A binder for the phosducin domain of human phosducin-like protein 3 faces a mixed chemical problem. The site spans helices, loops and strands, with aromatic and aliphatic side chains lying among charged ones. Covering the greasy parts also displaces water from nearby polar groups, which then need new partners.

Target sequence: EAEEEQRILQQSVVKTYEDMTLEELEDHEDEFNEEDERAIEMYRRRRLAEWKATKLKNKFGEVLEISGKDYVQEVTKAGEGLWVILHLYKQGIPLCALINQHLSGLARKFPDVKFIKAISTTCIPNYPDRNLPTIFVYLEGDIKAQFIG

Starting minibinder, 81 residues: SEWERALRAVEARKPSIIRRVREKLREERGIDDVRVRLVLLTDGTVLLIIEFEGEAVHIWGEVVDEVERRLEEWFREFFSR

The predicted pose of the binder on its target:
């Protein structure tokens, strides 16, 4: 609603200047120049913020393979508001391979979600095979959901 | 139930475990920026996650008492270096 009002206001301002004669523009220059500049700057700041948010939303698109050394950097400190899906797996477990195949498609479908896979024991020493596959869902370093076995 | 019993045990011990980790890292290494989590997994596994200096340590056990024992073993190994 506020964005629509700002867009309407900007269109109104532009229309006003285009309809004026040279004499009218000179007479209203001080009145419109300061207010117009402020509105244009507010609009520009909003558009830049929207563009930055869109770039962050579509940052990914593939599954990232990590090891335990990368866990903090890539998973728990991946970024504010960023959902991270971590698949802990072991080679040779058929269900893990199946999940890894599906992760690739999901990463392309949801490029604003960070999909990560890691060999489980590189993150959790001696993690038992019976827990695999393990999928953890993170937001800002907190495990929000878990899918085990 | 066993799940409810395990959850109560984890929740009851969580504050002291977190405090123990923070105190030990501060006393032995002067590390103050520590993030500690204790999580009960759906299969009953108890997982302790300790993050500091850009790294993480994962300690797990079948019950919270086992995690605490393994935490103390980790302290001895980690601080001996």
């Amino acid at each position: 609603e506020a964005e629509e009002e700002q867009r309407i206001l900007q269109q109104s301002v532009v229309k006003t200047y285009e309809d004026m004669t040279l004499e009218e523009l000179e007479d209203h220059e001080d009145e419109f120049n300061e207010e117009d500049e402020r509105a244009i700057e507010m609009y520009r700041r909003r558009r830049l913020a929207e563009w930055k948010a869109t770039k962050l939303k579509n940052k990914f698109g593939e599954v990232l393979e990590i090891s335990g050394k990368d866990y903090v950097q890539e998973v728990t400190k991946a970024g504010e508001g960023l959902w991270v899906i971590l698949h802990l797996y072991k080679q040779g477990i058929p269900l893990c391979a199946l999940i890894n195949q599906h992760l690739s498609g999901l990463a392309r479908k949801f490029p604003d979600v960070k999909f990560i896979k890691a060999i489980s024991t590189t993150c959790i020493p001696n993690y038992p095979d019976r827990n695999l596959p393990t999928i953890f869902v993170y937001l800002e370093g907190d495990i929000k959901a878990q899918f085990i076995g | 139930s066993e799940w409810e019993r395990a959850l109560r045990a984890v929740e009851a011990r969580k504050p002291s475990i977190i405090r123990r980790v923070r105190e030990k890292l501060r006393e032995e290494r002067g590390i103050d920026d520590v993030r500690v989590r204790l999580v009960l997994l759906t299969d009953g596994t108890v997982l302790l996650i300790i993050e500091f200096e850009g790294e993480a340590v994962h300690i797990w056990g079948e019950v919270v008492d086992e995690v605490e024992r393994r935490l103390e073993e980790w302290f001895r190994e980690f601080f001996s270096r």

All structures and binding outcomes here are computed predictions, and none has been checked by experiment. Each mutant is built on the incumbent, the best design so far, and compared with it. Substitutions are always in the binder.

## Mutant 1

What does R35Q+L41E+T42Q+W60V do to the starting design?

Result: It probably underperforms in silico and is set aside. In the binder's third strand, Trp60 covers the target loop from Ile124 to Pro128, whereas valine reaches only Asn126. In the first strand, Gln35 loses the salt bridge to target Asp142, and Glu41 trades packing against target Phe136 for hydrogen bonds to Tyr127 and Asn131. These may not repay the lost nonpolar contact.

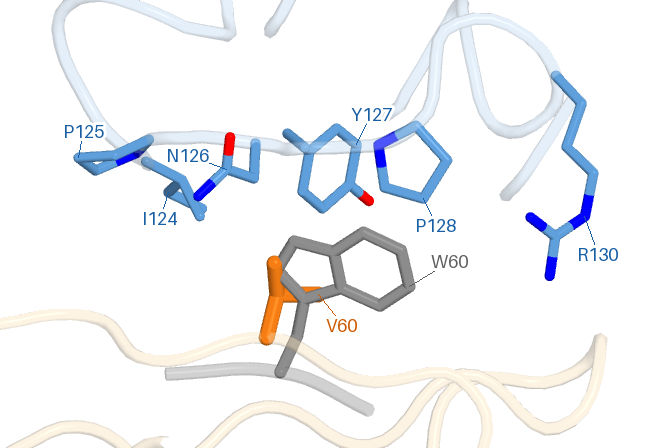
W60V beside target Ile124 to Pro128, with the old side chain gray, the new one orange and target residues blue. The close-ups each come from a single predicted structure, whose polar contacts are dashed; the description keeps to bonds found in a majority of the models.

## Mutant 2

How does L25F+V39R+H58F fare?

Result: It is expected to be a far weaker binder. The binder's Arg39 reaches target Ile143, but its strand neighbor Leu40 loses a backbone hydrogen bond to target Gln146. Phe58 keeps histidine's packing without its hydrogen bond to target Cys123, and helical Phe25 makes no lasting target contact. Disturbed backbone pairing may contribute to the drop.

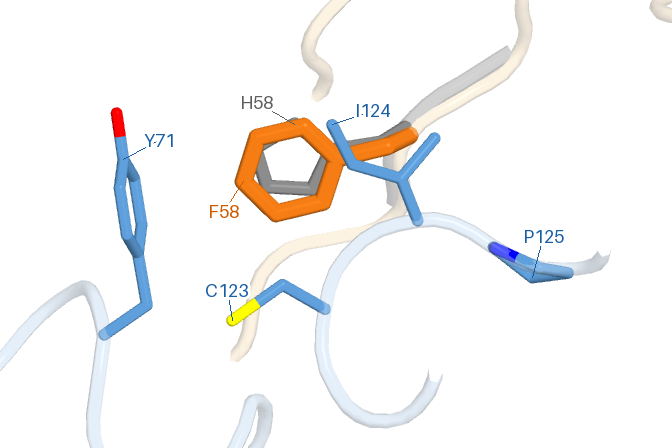
H58F beside target Tyr71, Cys123 and Ile124.

## Mutant 3

What follows from V39N+T42N+T45S+E51F?

Result: The set is predicted to weaken binding. Glu51, in the binder's second strand, lies against target Val72 and hydrogen-bonds to Thr76. Phenylalanine has no polar group to offer and merely rests on Thr76. Binder Arg35 also loses its hold on target Glu140 to Asp142, and an added bond from Asn42 to target Gln146 apparently cannot compensate.

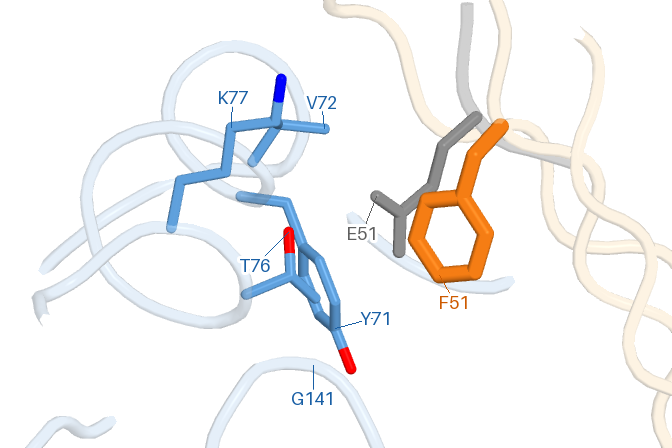
E51F near target Val72, Thr76 and Lys77.

## Mutant 4

How does R35Q+T45M+H58Y+E62V compare with the incumbent?

Result: It underperforms severely in silico. The mutant cannot be placed reliably, so its contacts are unknown. In the incumbent, Arg35 and Glu62 form salt bridges with target Asp142 and Arg130, and removing both charges may leave the binder poorly anchored.

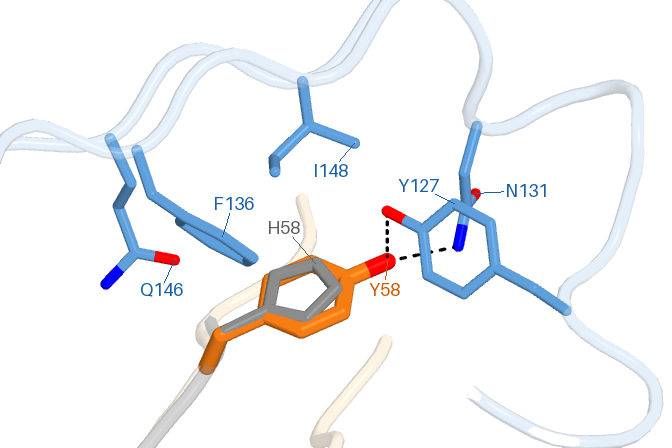
H58Y, with the old binder laid onto the new pose, near target Tyr127, Phe136 and Gln146.

## Mutant 5

What is the effect of D43L+L47F+E51M+E55F?

Result: A much weaker binder is expected, and no dependable arrangement emerges. Three acidic side chains become hydrophobic, including binder Asp43 and Glu51, which hydrogen-bond to target Asn131 and Thr76 in the incumbent. Extra grease seems a poor substitute for matched polar groups, though the larger ring at 47 could also matter.

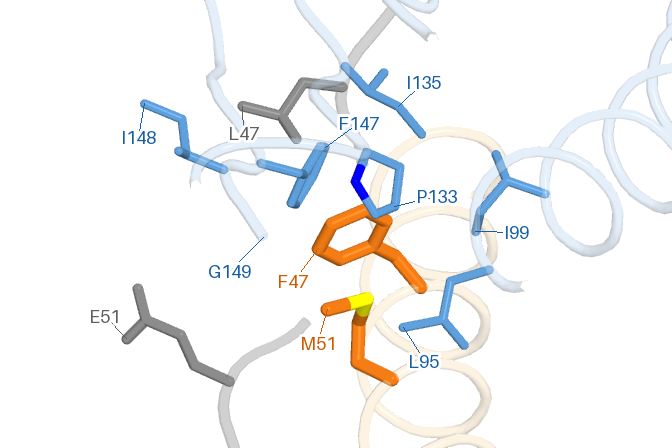
L47F+E51M, with the old binder laid onto the new pose, near target Leu95, Ile99 and Phe147.

## Mutant 6

Where does V39R+G54D+H58F land?

Result: It is predicted to weaken binding greatly. Asp54, in a binder loop, gains a salt bridge to target Lys77, and Arg39 engages target Ile143. However, binder Leu40 again loses its bond to target Gln146, Arg35 its bond to Glu140, and Trp60 its contact with Tyr127. Attractive new contacts can coincide with losses across the interface.

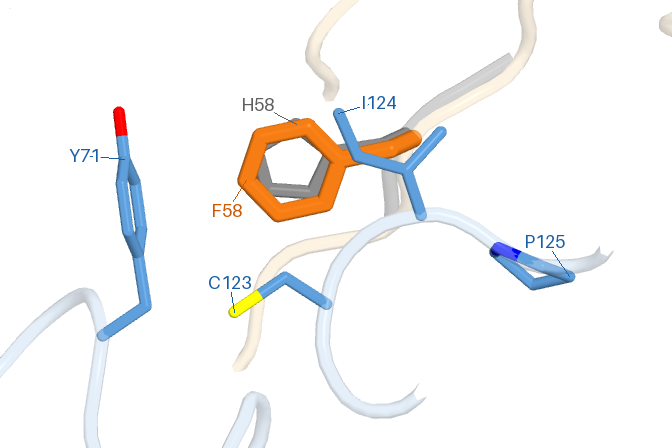
H58F among target Tyr71, Cys123, Ile124 and Pro125.

## Mutant 7

What happens with T42D+V46I+G54D+H58F?

Result: Predicted binding is essentially unchanged, and the incumbent stays. Binder Asp42 preserves threonine's contacts with target Gln146, and Ile46 stays off the interface. Asp54 pairs with target Lys77, perhaps offsetting the salt bridge lost between binder Arg37 and target Asp142. Unlike mutant 6, this one retains the Leu40 backbone bond.

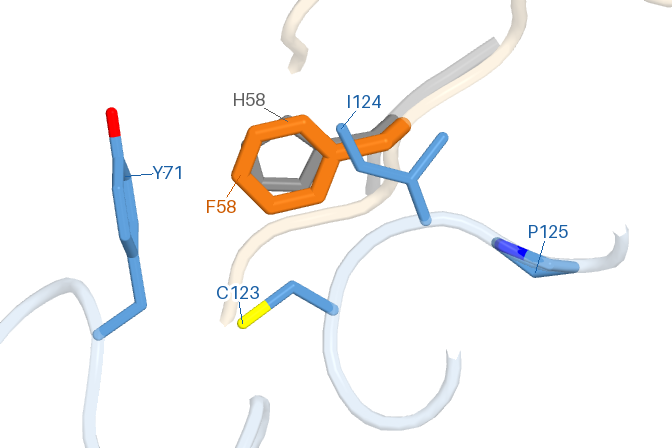
H58F with target Tyr71 and Cys123 to Pro125.

## Mutant 8

How does L40S+E51N+A56T+E62Y perform?

Result: In silico it underperforms by a wide margin, with no trustworthy placement. All four positions contact the target in the incumbent: Leu40 at Gln146, Glu51 at Val72 and Thr76, Ala56 at Tyr71, and Glu62 at Arg130. Lost charge or crowding at position 56 could be responsible, but neither is isolated.

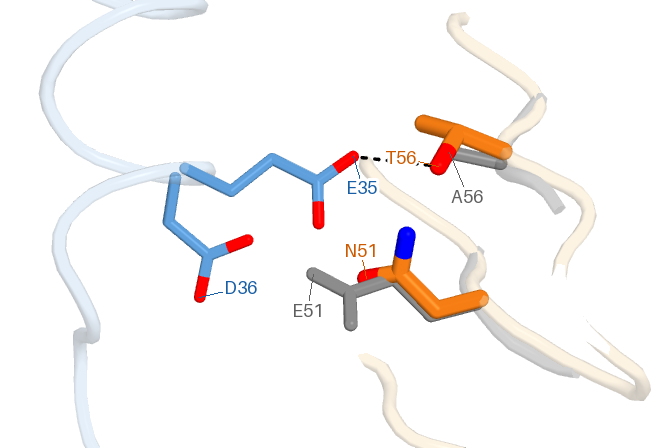
E51N+A56T, with the old binder laid onto the new pose, near target Glu35 and Asp36.

## Mutant 9

What comes of T42Q+T45S+G54W+H58Y?

Result: This is expected to be a weaker binder. Tyr58 hydrogen-bonds to target Tyr71 and Tyr138 but gives up histidine's contact with Cys123. Bulky Trp54 only grazes target Val72, while binder Glu51 loses its Val72 packing and Thr76 hydrogen bond. The larger rings may shift the binder against this target helix.

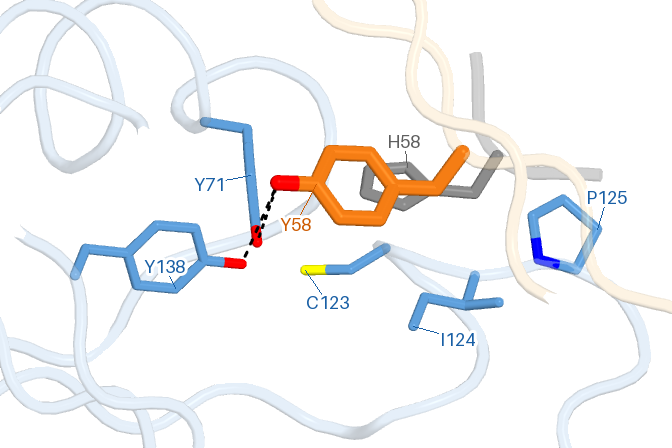
H58Y beside target Tyr71, Cys123 and Tyr138.

## Mutant 10

What does R37Y+L47M+E51N+W60I change?

Result: The combination is predicted to weaken binding sharply, and its pose is too uncertain to read. It removes the charge that pairs binder Arg37 with target Asp142, and reshapes Leu47 and Trp60, which both lie against target Ile124. Isoleucine plausibly cannot replace tryptophan's broad, hydrogen-bonding ring.

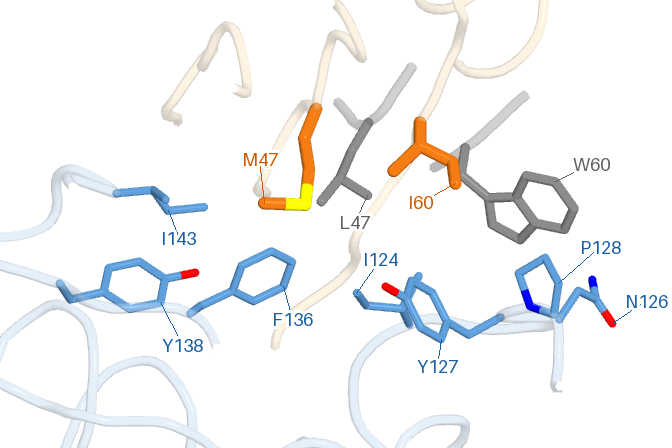
W60I+L47M near target Ile124, Tyr127 and Phe136.

## Mutant 11

How does T42Y+T45Q+I49W turn out?

Result: It underperforms in silico. In the binder's second strand, two marginal positions gain contacts: Gln45 bonds to target Asn131 and Trp49 leans on Thr76. Meanwhile binder Asp43 loses its own bond to Asn131, and Arg35 leaves target Glu140 and Gly141. The larger side chains seem to displace existing interactions.

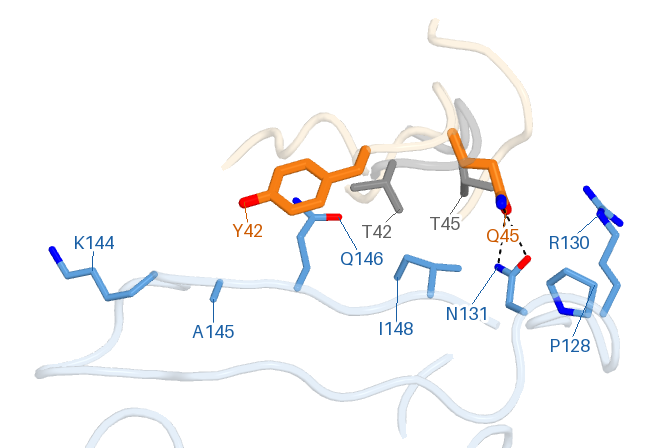
T42Y+T45Q near target Asn131, Gln146 and Ile148.

## Mutant 12

What is the outcome of R37Q+G54D+H58F+S80R?

Result: It is predicted to strengthen binding slightly and becomes the incumbent, with all four substitutions carried forward. Binder Gln37 gives up the salt bridge to target Asp142, but its amide, both donor and acceptor, suits the backbone of Gly141 and Ile143. Asp54 pairs with target Lys77, Phe58 keeps the packing against target Tyr71, Cys123 and Ile124, and helical Arg80 has no steady partner. Sparing the rest of the interface may be what lets small gains count.

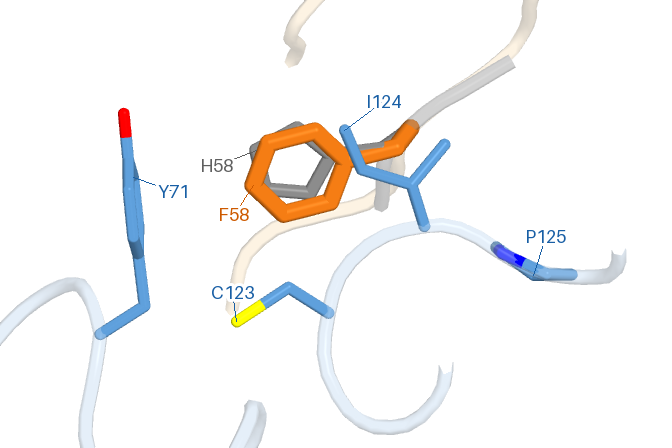
H58F next to target Tyr71, Cys123 and Ile124.

## Mutant 13

How does S16E+V39R+E51D compare with this incumbent?

Result: A weaker binder is expected. Asp51 retains glutamate's contacts with target Val72 and Thr76, and helical Glu16 is off the interface. Arg39 engages target Ile143, but binder Leu40 loses its backbone bond to target Gln146 and Thr42 its packing there, again suggesting disturbed strand pairing.

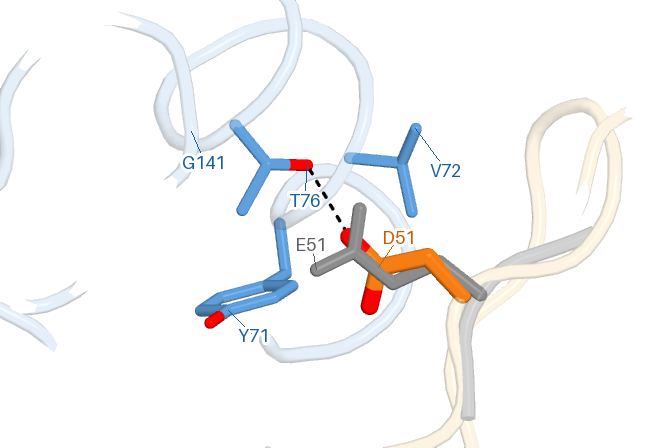
E51D beside target Val72 and Thr76.

## Mutant 14

What does V39R+D43N+F78Y do?

Result: It outperforms the incumbent in silico and replaces it. Where valine only brushes the target, Arg39 lies along Ile143 and bonds to its backbone, this time without costing the binder's Leu40 bond. Loop residue Asn43 keeps aspartate's bond to target Asn131 and adds contact with Ile148, perhaps because a neutral amide sits more easily beside hydrocarbon. Helical Tyr78 makes no regular target contact. The gain comes despite losses, including the salt bridge from binder Asp54 to target Lys77, and no single substitution can claim it.

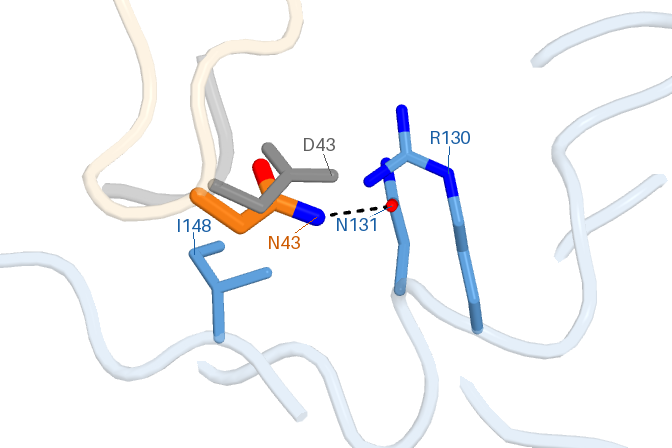
D43N among target Arg130, Asn131 and Ile148.

## Mutant 15

Where does S16E+E51D+E53G+V63D stand?

Result: It is expected to be a slightly stronger binder and takes over as incumbent. The shorter Asp51 keeps target Thr76 and regains Val72. Gly53 forms a backbone hydrogen bond to target Lys77, possibly helped by glycine's flexibility in this loop, and binder Asp33 adds a salt bridge to the same lysine. Glu16 and Asp63 have no steady target partners. S16E+E51D also appears in mutant 13, so its value may depend on the accompanying changes.

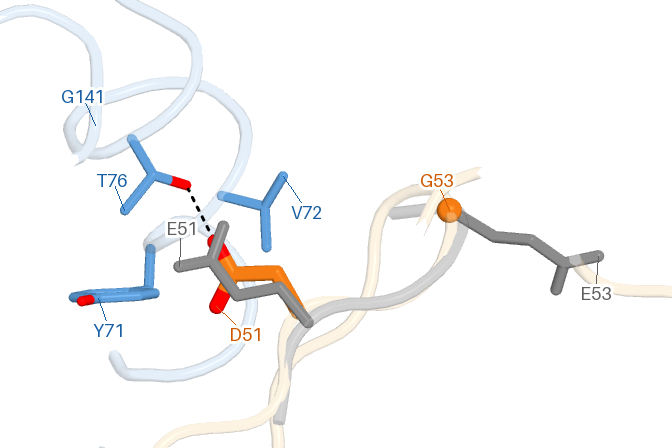
E51D+E53G near target Tyr71, Val72 and Thr76.

## Mutant 16

What follows from Q37Y+G53A+F58N?

Result: These are predicted to weaken binding greatly and are not kept. Binder Tyr37 bonds to target Asp142 in place of the Gly141 and Ile143 backbone, and Ala53 loses the bond to target Lys77. Asn58 hydrogen-bonds to target Cys123 but abandons Tyr71, suggesting that ring packing is worth more here. Binder Arg35 also swings from target Asp142 toward the like-charged Lys77.

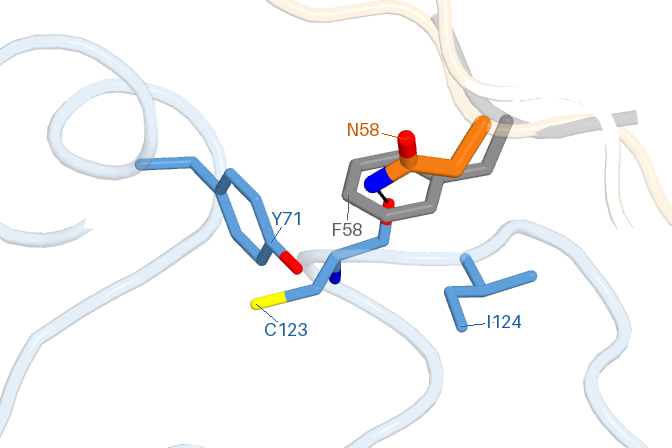
F58N beside target Tyr71, Cys123 and Ile124.

## Mutant 17

How does R8E+L40I+T45G+L47F fare?

Result: It underperforms heavily in silico, and the incumbent stays. Binder Phe47 keeps target Phe136 but exchanges Ile124 for Ile143, while Gly45 loses threonine's hydrogen bond to target Asn131. Ile40 preserves the backbone bond, and Glu8 is off the interface. Binder Arg39, Leu41 and Asp51 all lose some packing, so the ring may be too bulky, or glycine may loosen the strand.

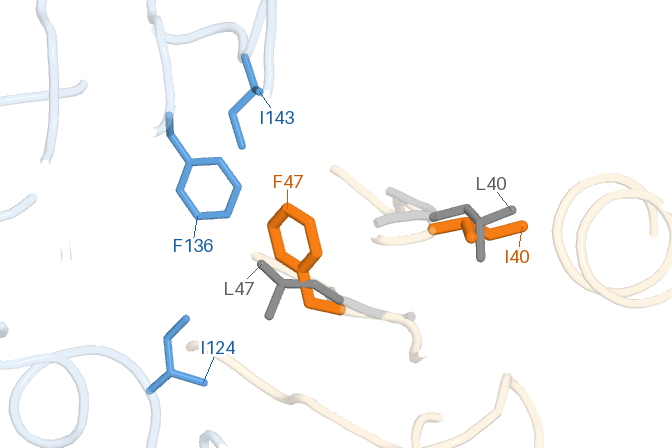
L47F+L40I near target Ile124, Phe136 and Ile143.

## What the target wants

The best design is mutant 15, which also carries the substitutions of mutants 12 and 14. It is expected to be a far stronger binder than the start.

Final sequence: SEWERALRAVEARKPEIIRRVREKLREERGIDDVRVQLRLLTNGTVLLIIDFGDEAVFIWGEDVDEVERRLEEWFREYFRR

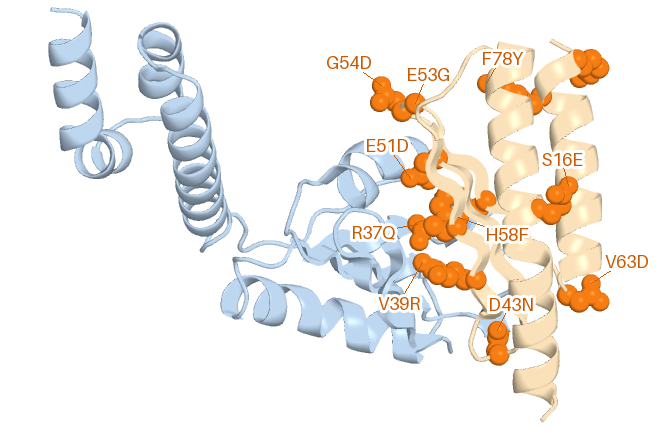
The final complex, with the target pale blue, the binder pale orange and side chains that differ from the start as orange spheres.

The predictions favor a fitted hydrophobic center: binder leucines at 41 and 47 against target Phe136, phenylalanine at 58 and a small alanine at 56 against target Tyr71, and tryptophan at 60 across target Ile124 to Pro128. Alongside, they favor backbone bonds from binder 40 and 42 to target Gln146, with binder Arg35, Gln37 and Arg39 offering hydrogen bonds to the target backbone between Glu140 and Ile143.

At the rim, the favored design matches charges, pairing binder Asp33, Arg35 and Glu62 with target Lys77, Asp142 and Arg130, respectively. It also places an acid at 51 by target Thr76, glycine at 53 by target Lys77, and small polar side chains at 43 and 45 by target Asn131.

The predictions disfavor combinations that make these polar positions greasy, enlarge binder Leu47, shrink the rings at 58 and 60, or break the backbone pairing with target Gln146. Because every mutant combines substitutions, these preferences remain inferences about sets of changes.